# Reading a minibinder's interface with oyster Ficolin-1

The starting design is a helical minibinder of 91 residues that lies across a loop-rich face of Ficolin-1 from oysters (Ostreidae).

The target sequence, possibly a single domain of the protein: MNDCGAYHSLSPFLPSGLYRIKLPVVGHVTALCEMDIDGGGWTVFQRRLNGTEDFYRTWVEYKNGFGNLTAEFWFGNEKLYHLLSQGSYELRMDMSDFTNQTRYVKYTHVGLTDEITKYTISLSNYSGNVEDCFTRASGINNMKFTTRDQDNDPYLTANCANLYPSGWWHNQCHCANPNGLCLDGQTNQFGKGITYSPWLTQYYSLKTISLMVRRV

The starting binder: MTLKEFAVEQLKKYKENGVLIAEVYIEILKYIKEKGISPEETKRFLMLFKIFASALNYQNEKILEEMKEKYKDKIDKEEFDELKKEVVKIL

Predicted starting complex, target first:
């Protein structure tokens, strides 16, 4: 099976959990499948739950992936690149606050380029129950990936991943910071937390967030 | 051993040992075949298994009530409540 959608197509009774998928070039990897949200069949590539994992990581770590698939993790930019190369994919991001209210955004197109082109992301066709932040002028659309040790952002005088400890498709710098510091709700640290500014401002670090992709 | 008791045992195994969920699902199917469980009971139980196995990945009991409501026409509420009593002990 080449992604979680392929497993989901085999049986509507397959639960969320760990599955072995086969990616082009990379081969067999273990992936977290979300089989219940929004019709299921999602391959999860990022999850924040409780702040147990450090997301202020290097280029190589973001390339290869880090963390624990049963807790908090980043799937790995190289694996994500090969996953998305298999076809047309959509992206979903789910998030919650400390009162357990939830919001989501979706994009019916997501693409990623290879490491030579710095894993440039493309997104289009927004929907959701909170305002889009990713495809507006200050968003991540067509941005290269930036880490603390590899500055690819358009901010000529600084590294956004250092200013806002993370690895992300920083613009100048971000309107959302899913890989930010786990600061547990309201904070005076502008933009450094796990933020989604259209919902709760740059001064609120979210309780949970997850990013997932599904073949259309 | 009842199907419910077997499923709780498999869910504990999954949580404790980090096995692939497809392997656990296969063991549930083998048990159903061995016990000769009716197709109708099988569908209801597999939906319960899906709900509870998925909830273990989020460590969040609240998701169980959301999924109970979402799938209410495909599950037996009494079986759900009985299974919930055992599964929350391992969440």
């Amino acid at each position: 099976m080449n992604d979680c959608g392929a497993y989901h197509s085999l049986s509507p009774f397959l639960p969320s959990g760990l599955y072995r998928i086969k990616l082009p070039v990379v081969g067999h990897v273990t992936a977290l499948c979300e089989m219940d949200i929004d019709g299921g069949g999602w391959t999860v590539f990022q999850r924040r739950l409780n702040g147990t994992e450090d997301f202020y990581r290097t280029w190589v770590e973001y390339k290869n992936g880090f963390g624990n698939l049963t807790a908090e993790f980043w799937f790995g930019n190289e694996k994500l690149y090969h996953l998305l190369s298999q076809g047309s994919y959509e992206l979903r991001m789910d998030m919650s606050d400390f009162t357990n209210q939830t919001r989501y955004v979706k994009y019916t197109h997501v693409g990623l380029t290879d490491e030579i082109t710095k894993y440039t992301i493309s997104l289009s066709n927004y929907s959701g129950n909170v305002e889009d932040c990713f495809t507006r002028a200050s968003g991540i659309n067509n941005m290269k990936f930036t880490t603390r040790d590899q500055d690819n952002d358009p901010y000529l005088t600084a590294n956004c991943a250092n200013l806002y400890p993370s690895g992300w498709w920083h613009n100048q710098c971000h309107c959302a910071n899913p890989n930010g510091l786990c600061l547990d709700g309201q904070t005076n640290q502008f933009g450094k937390g796990i933020t989604y500014s259209p919902w709760l401002t740059q001064y609120y670090s979210l309780k949970t967030i997850s990013l997932m992709v599904r073949r259309v | 051993m009842t199907l419910k008791e077997f499923a709780v045992e498999q869910l504990k195994k999954y949580k404790e040992n980090g096995v692939l969920i497809a392997e656990v699902y296969i063991e549930i199917l083998k048990y159903i075949k061995e016990k000769g469980i009716s197709p109708e009971e099988t569908k209801r139980f597999l939906m319960l298994f899906k709900i509870f196995a998925s909830a273990l990945n989020y460590q969040n009991e609240k998701i169980l009530e959301e999924m109970k409501e979402k799938y209410k026409d495909k599950i037996d509420k009494e079986e759900f409540d009985e299974l919930k009593k055992e599964v929350v002990k391992i969440l």

Binder helices 2 and 3 surround the target loop running from S11 to S16, with several side chains gathered on its F13 and P15. The far end of helix 3 reaches target E34 and R47, while helix 4 meets target D36. All structures and binding outcomes here are computed, and none has been tested by experiment. Each variant is compared with the baseline, the best design up to that point, and every change is made in the binder.

## Helix 3 and the target's P15 to L18 stretch

A53Q lengthens a small side chain that rests against target P15. The variant is a far poorer predicted binder, and it cannot be placed reliably on the target. Glutamine probably needs more room than this close approach allows.

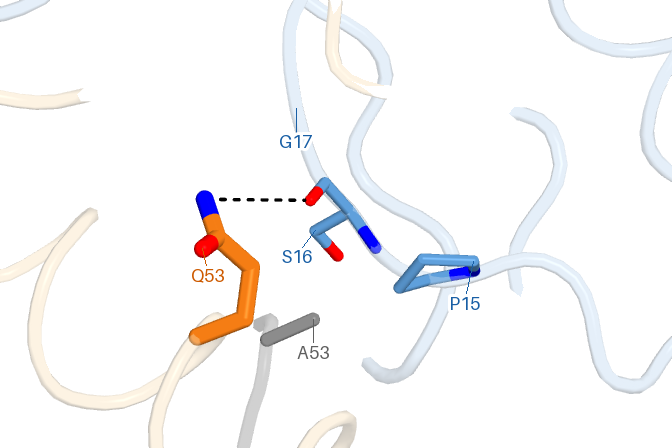
A53Q beside target P15, S16 and G17, with the old side chain in gray, the new one in orange and target residues in blue. These views use one predicted model apiece and draw its polar contacts as dashes; a bond that most other predictions lack is treated as absent in the text.

N57F replaces an asparagine whose backbone hydrogen-bonds to target R47. This gives a far better predicted binder, which becomes the baseline. The ring lies against target G17, L18, L32 and T70, and likely buries a largely nonpolar patch that asparagine leaves unused. Other contacts shift too: binder Y58 now leans on target R47, and binder Y14 loses its hydrogen bond to the backbone of target L18.

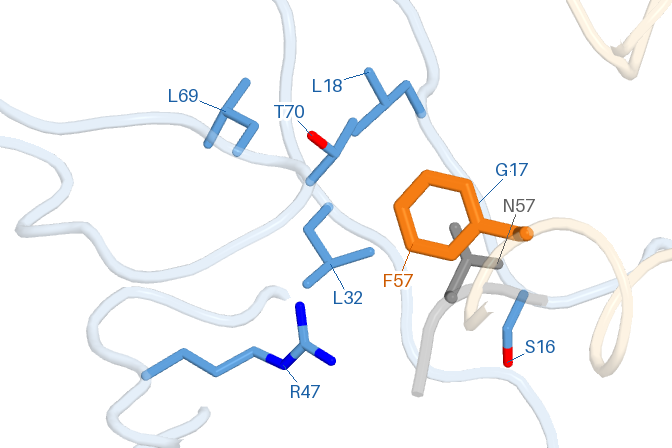
N57F among target G17, L18, L32, R47 and T70.

## The flanks of the interface

Y14R alters that helix 1 tyrosine, which now has no consistent target contact. The result is a far poorer predicted binder. Arginine only grazes target G17, so the contacts do not explain the loss. The tyrosine may help support the binder's own fold.

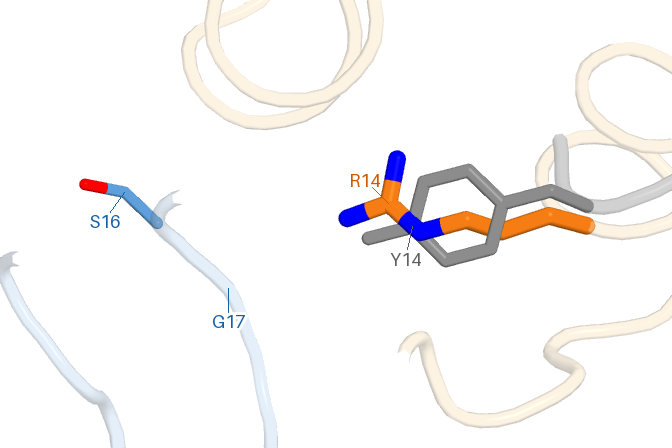
Y14R near target S16 and G17.

In helix 4, Y71W exchanges a tyrosine that hydrogen-bonds to target D36. It yields a poorer predicted binder. Tryptophan finds no lasting contact, and the salt bridge between binder K50 and target D36 also disappears. The tyrosine hydroxyl seems better placed to meet the carboxylate.

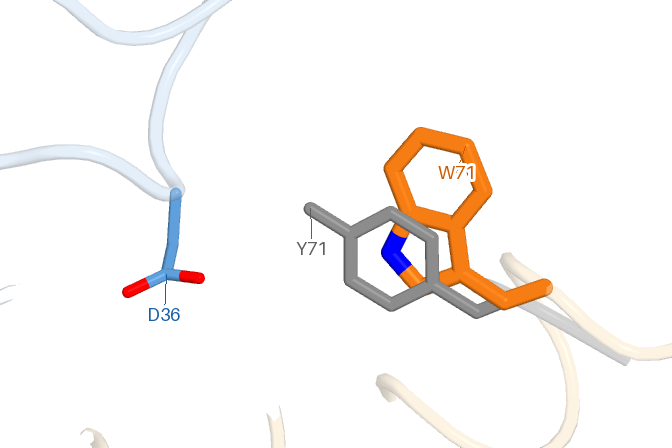
Y71W beside target D36.

K43E reverses the charge of a helix 3 residue lying against target F13. Predicted binding is about the same, so K43 stays. Glutamate still touches the ring, suggesting that the side chain's carbon atoms matter more than its charge. At target D36, binder K70 gains a salt bridge, while K50 loses its own and S54 loses a hydrogen bond. These polar contacts appear able to rearrange at little net cost.

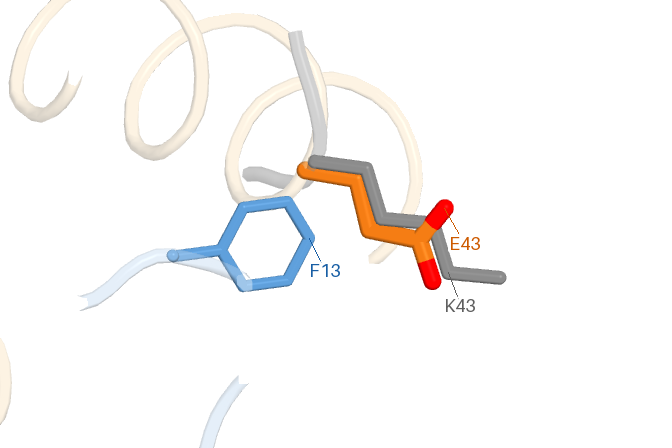
K43E next to target F13.

M67H puts histidine where a helix 4 methionine touches target D36. The variant is a comparable predicted binder, and the baseline keeps methionine. Histidine touches the same aspartate without adding a hydrogen bond, which may be why its polarity brings no advantage.

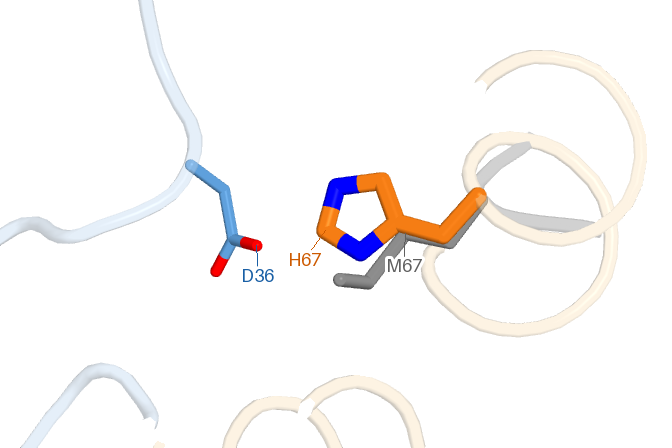
M67H beside target D36.

## The contact face of helix 3

K50A trims a lysine that lies along target F13, L14, P15 and M35, hydrogen-bonds to the backbones of P12 and M35, and forms a salt bridge with D36. A far poorer predicted binder results, with no dependable binding arrangement. Alanine presumably leaves a gap along the loop, and its side chain has nothing to donate to the backbone carbonyls.

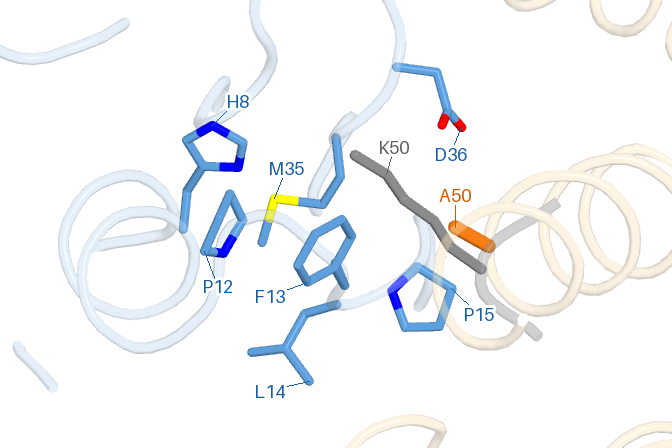
K50A with target P12 to P15, M35 and D36.

S54F swaps in phenylalanine for a serine that hydrogen-bonds to target D36 and the backbone of S16. This variant is a far poorer predicted binder, and its position on the target is uncertain. The ring cannot make those bonds and probably crowds a tight, polar site.

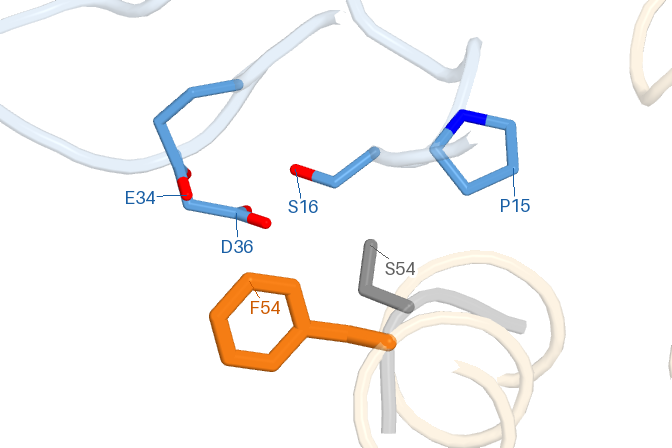
S54F near target P15, S16, E34 and D36.

F57M substitutes a flexible chain for the ring covering target G17, L18, L32 and T70. It makes a far poorer predicted binder. Yet methionine reaches all those residues plus S16, and binder I21 regains contacts with target G17 and L18. The contacts alone therefore do not account for the result, though a broad, rigid ring may cover this surface more snugly.

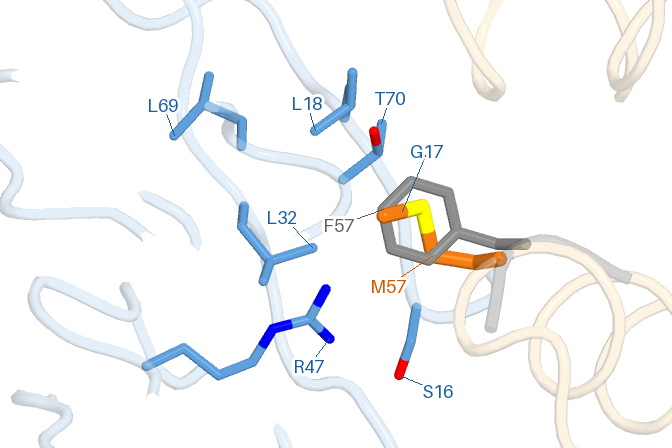
F57M among target S16, G17, L18, L32 and T70.

## Helices 2 and 3 around the S11 to S16 loop

A22I enlarges a helix 2 alanine that touches target Y19. The variant is a better predicted binder, so the baseline now carries N57F+A22I. Isoleucine settles against target L14 instead, where its branched hydrocarbon likely buries more nonpolar surface.

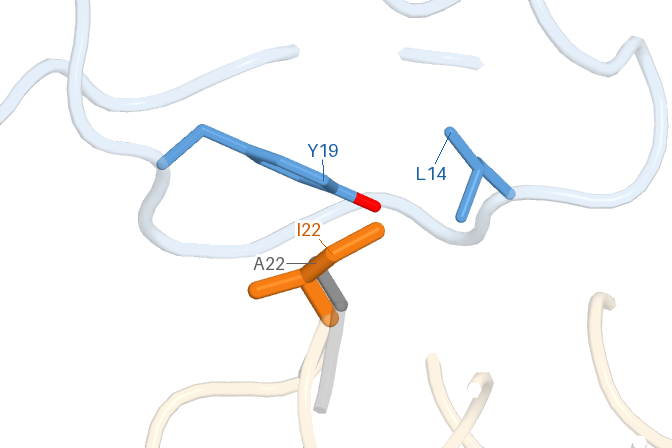
A22I with target L14 and Y19.

S54N offers an amide in place of the serine, which in this baseline hydrogen-bonds only to the backbone of target S16. The outcome is a poorer predicted binder. Asparagine keeps that bond, adds another to target D36 and touches P15, but binder Y58 loses its contact with target R47. Taken with S54F, this suggests that extra bulk here disturbs the surrounding fit even when it is polar.

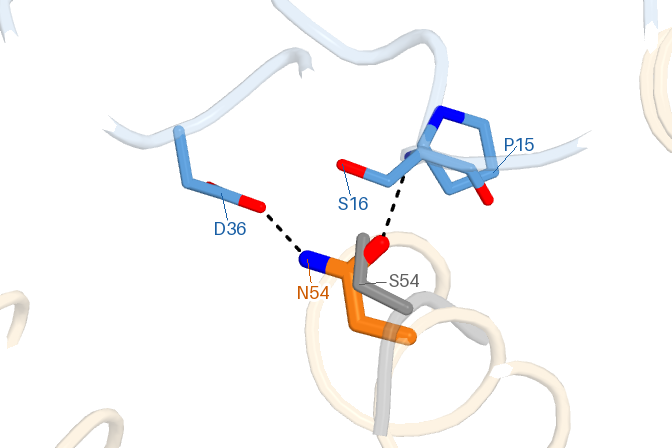
S54N beside target P15, S16 and D36.

Y25F removes the hydroxyl from a tyrosine that hydrogen-bonds to target S11 and rests on S11, F13 and L14. As a predicted binder it is about level with the baseline, which retains tyrosine. The hydrogen bond goes while the ring contacts remain, so the ring probably does most of the work.

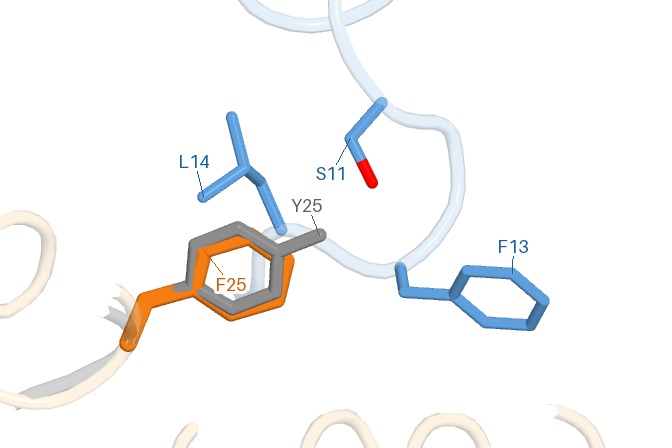
Y25F against target S11, F13 and L14.

A53G deletes the methyl group facing target P15. Predicted binding is essentially unchanged, and alanine stays. Glycine just brushes target P15 and S16, while binder Y25 loses touch with target F13 and binder K50 with target L14. Set beside A53Q, this implies that the position mainly needs to be small.

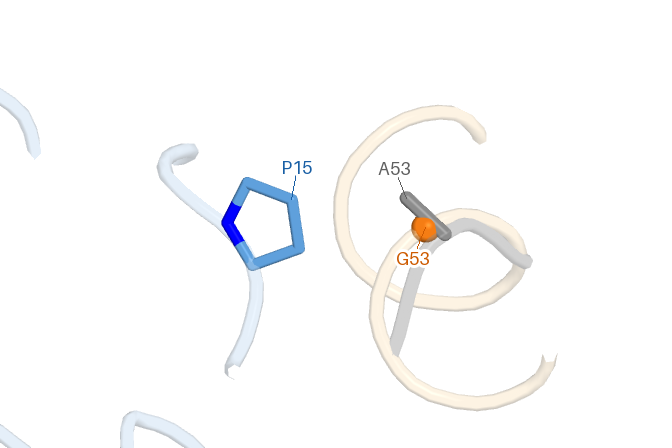
A53G facing target P15.

## Helix 3 near target F13

L46V shortens a leucine in contact with target F13. The variant is a far poorer predicted binder. Valine still touches the ring, but binder K43 no longer does. That modest shift hardly explains so large a drop, although valine's shorter reach and weaker preference for helices could both contribute.

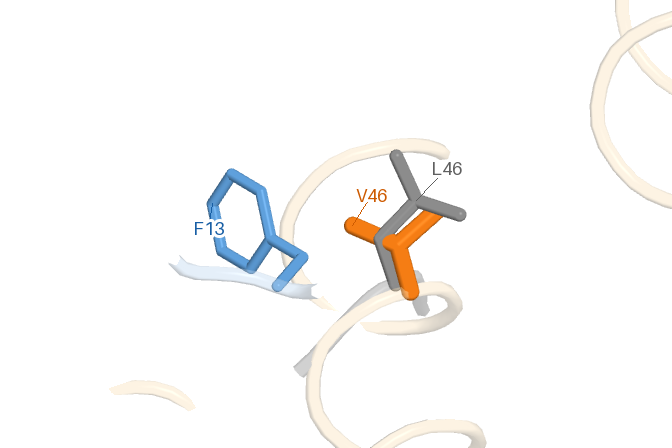
L46V next to target F13.

R44K trades one positive side chain for another at a position with no regular target contact. It gives a similar predicted binder and is not carried forward. Lysine also stays clear of the target, as might be expected of a conservative change outside the interface.

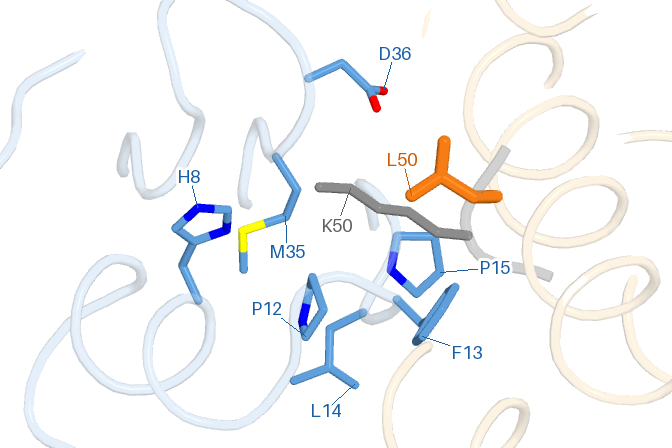
R44K, with no target residue near enough to be drawn.

K50L places leucine where lysine hydrogen-bonds to the backbones of target P12 and M35 and runs along F13, L14, P15 and M35. This is a far poorer predicted binder, for which no trustworthy complex emerges. Leucine supplies hydrocarbon but no side-chain donor, so nonpolar contact alone seems insufficient.

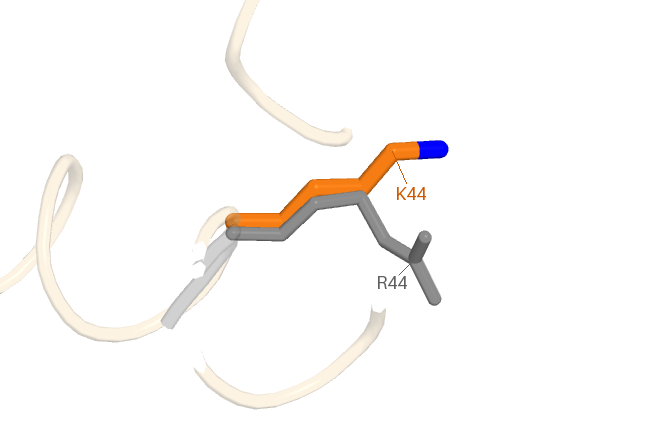
K50L with target P12 to P15, M35 and D36.

K50V puts a short, branched side chain in place of the same lysine, with its backbone hydrogen bonds and its contacts along the loop. The variant is a far poorer predicted binder and has no convincing placement. Alanine, leucine and valine all lack lysine's reach and charged tip, which is the likeliest common explanation. This baseline has no salt bridge from K50 to target D36, so the backbone bonds are probably the tip's more important role.

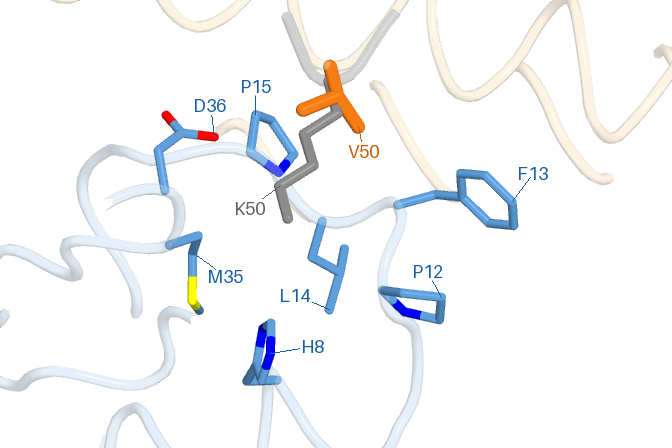
K50V with target P12 to P15, M35 and D36.

## The whole interface

The best design is N57F+A22I, a far better predicted binder than the start, with a confidently modelled interface.

Its sequence: MTLKEFAVEQLKKYKENGVLIIEVYIEILKYIKEKGISPEETKRFLMLFKIFASALFYQNEKILEEMKEKYKDKIDKEEFDELKKEVVKIL

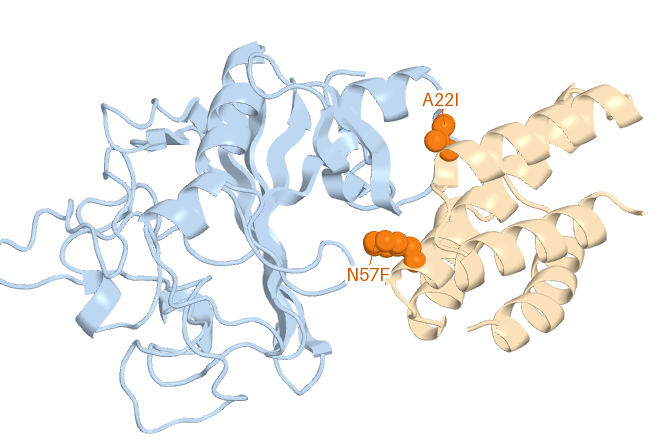
The final complex, with the target in pale blue, the binder in pale orange and the side chains from N57F+A22I as orange spheres.

The predictions favor a binder that surrounds the target's F13, L14 and P15 with nonpolar surface while hydrogen-bonding to the nearby backbone. Binder position 50 does both, and lysine is strongly preferred there. Position 57 favors phenylalanine over the target's L18 and L32 patch, and position 22 benefits from isoleucine against target L14. Leucine at 46 and an aromatic ring at 25 suit target F13, while tyrosine at 71 suits target D36. Where helix 3 runs close to the loop, small residues are favored: alanine or glycine at 53 and serine at 54.

Binder positions 43, 44 and 67 tolerate the changes tried, without gain. The predictions argue against added bulk at 53 or 54, nonpolar replacements at 50, methionine at 57, valine at 46 and tryptophan at 71. They also disfavor arginine at 14, even though that position scarcely meets the target.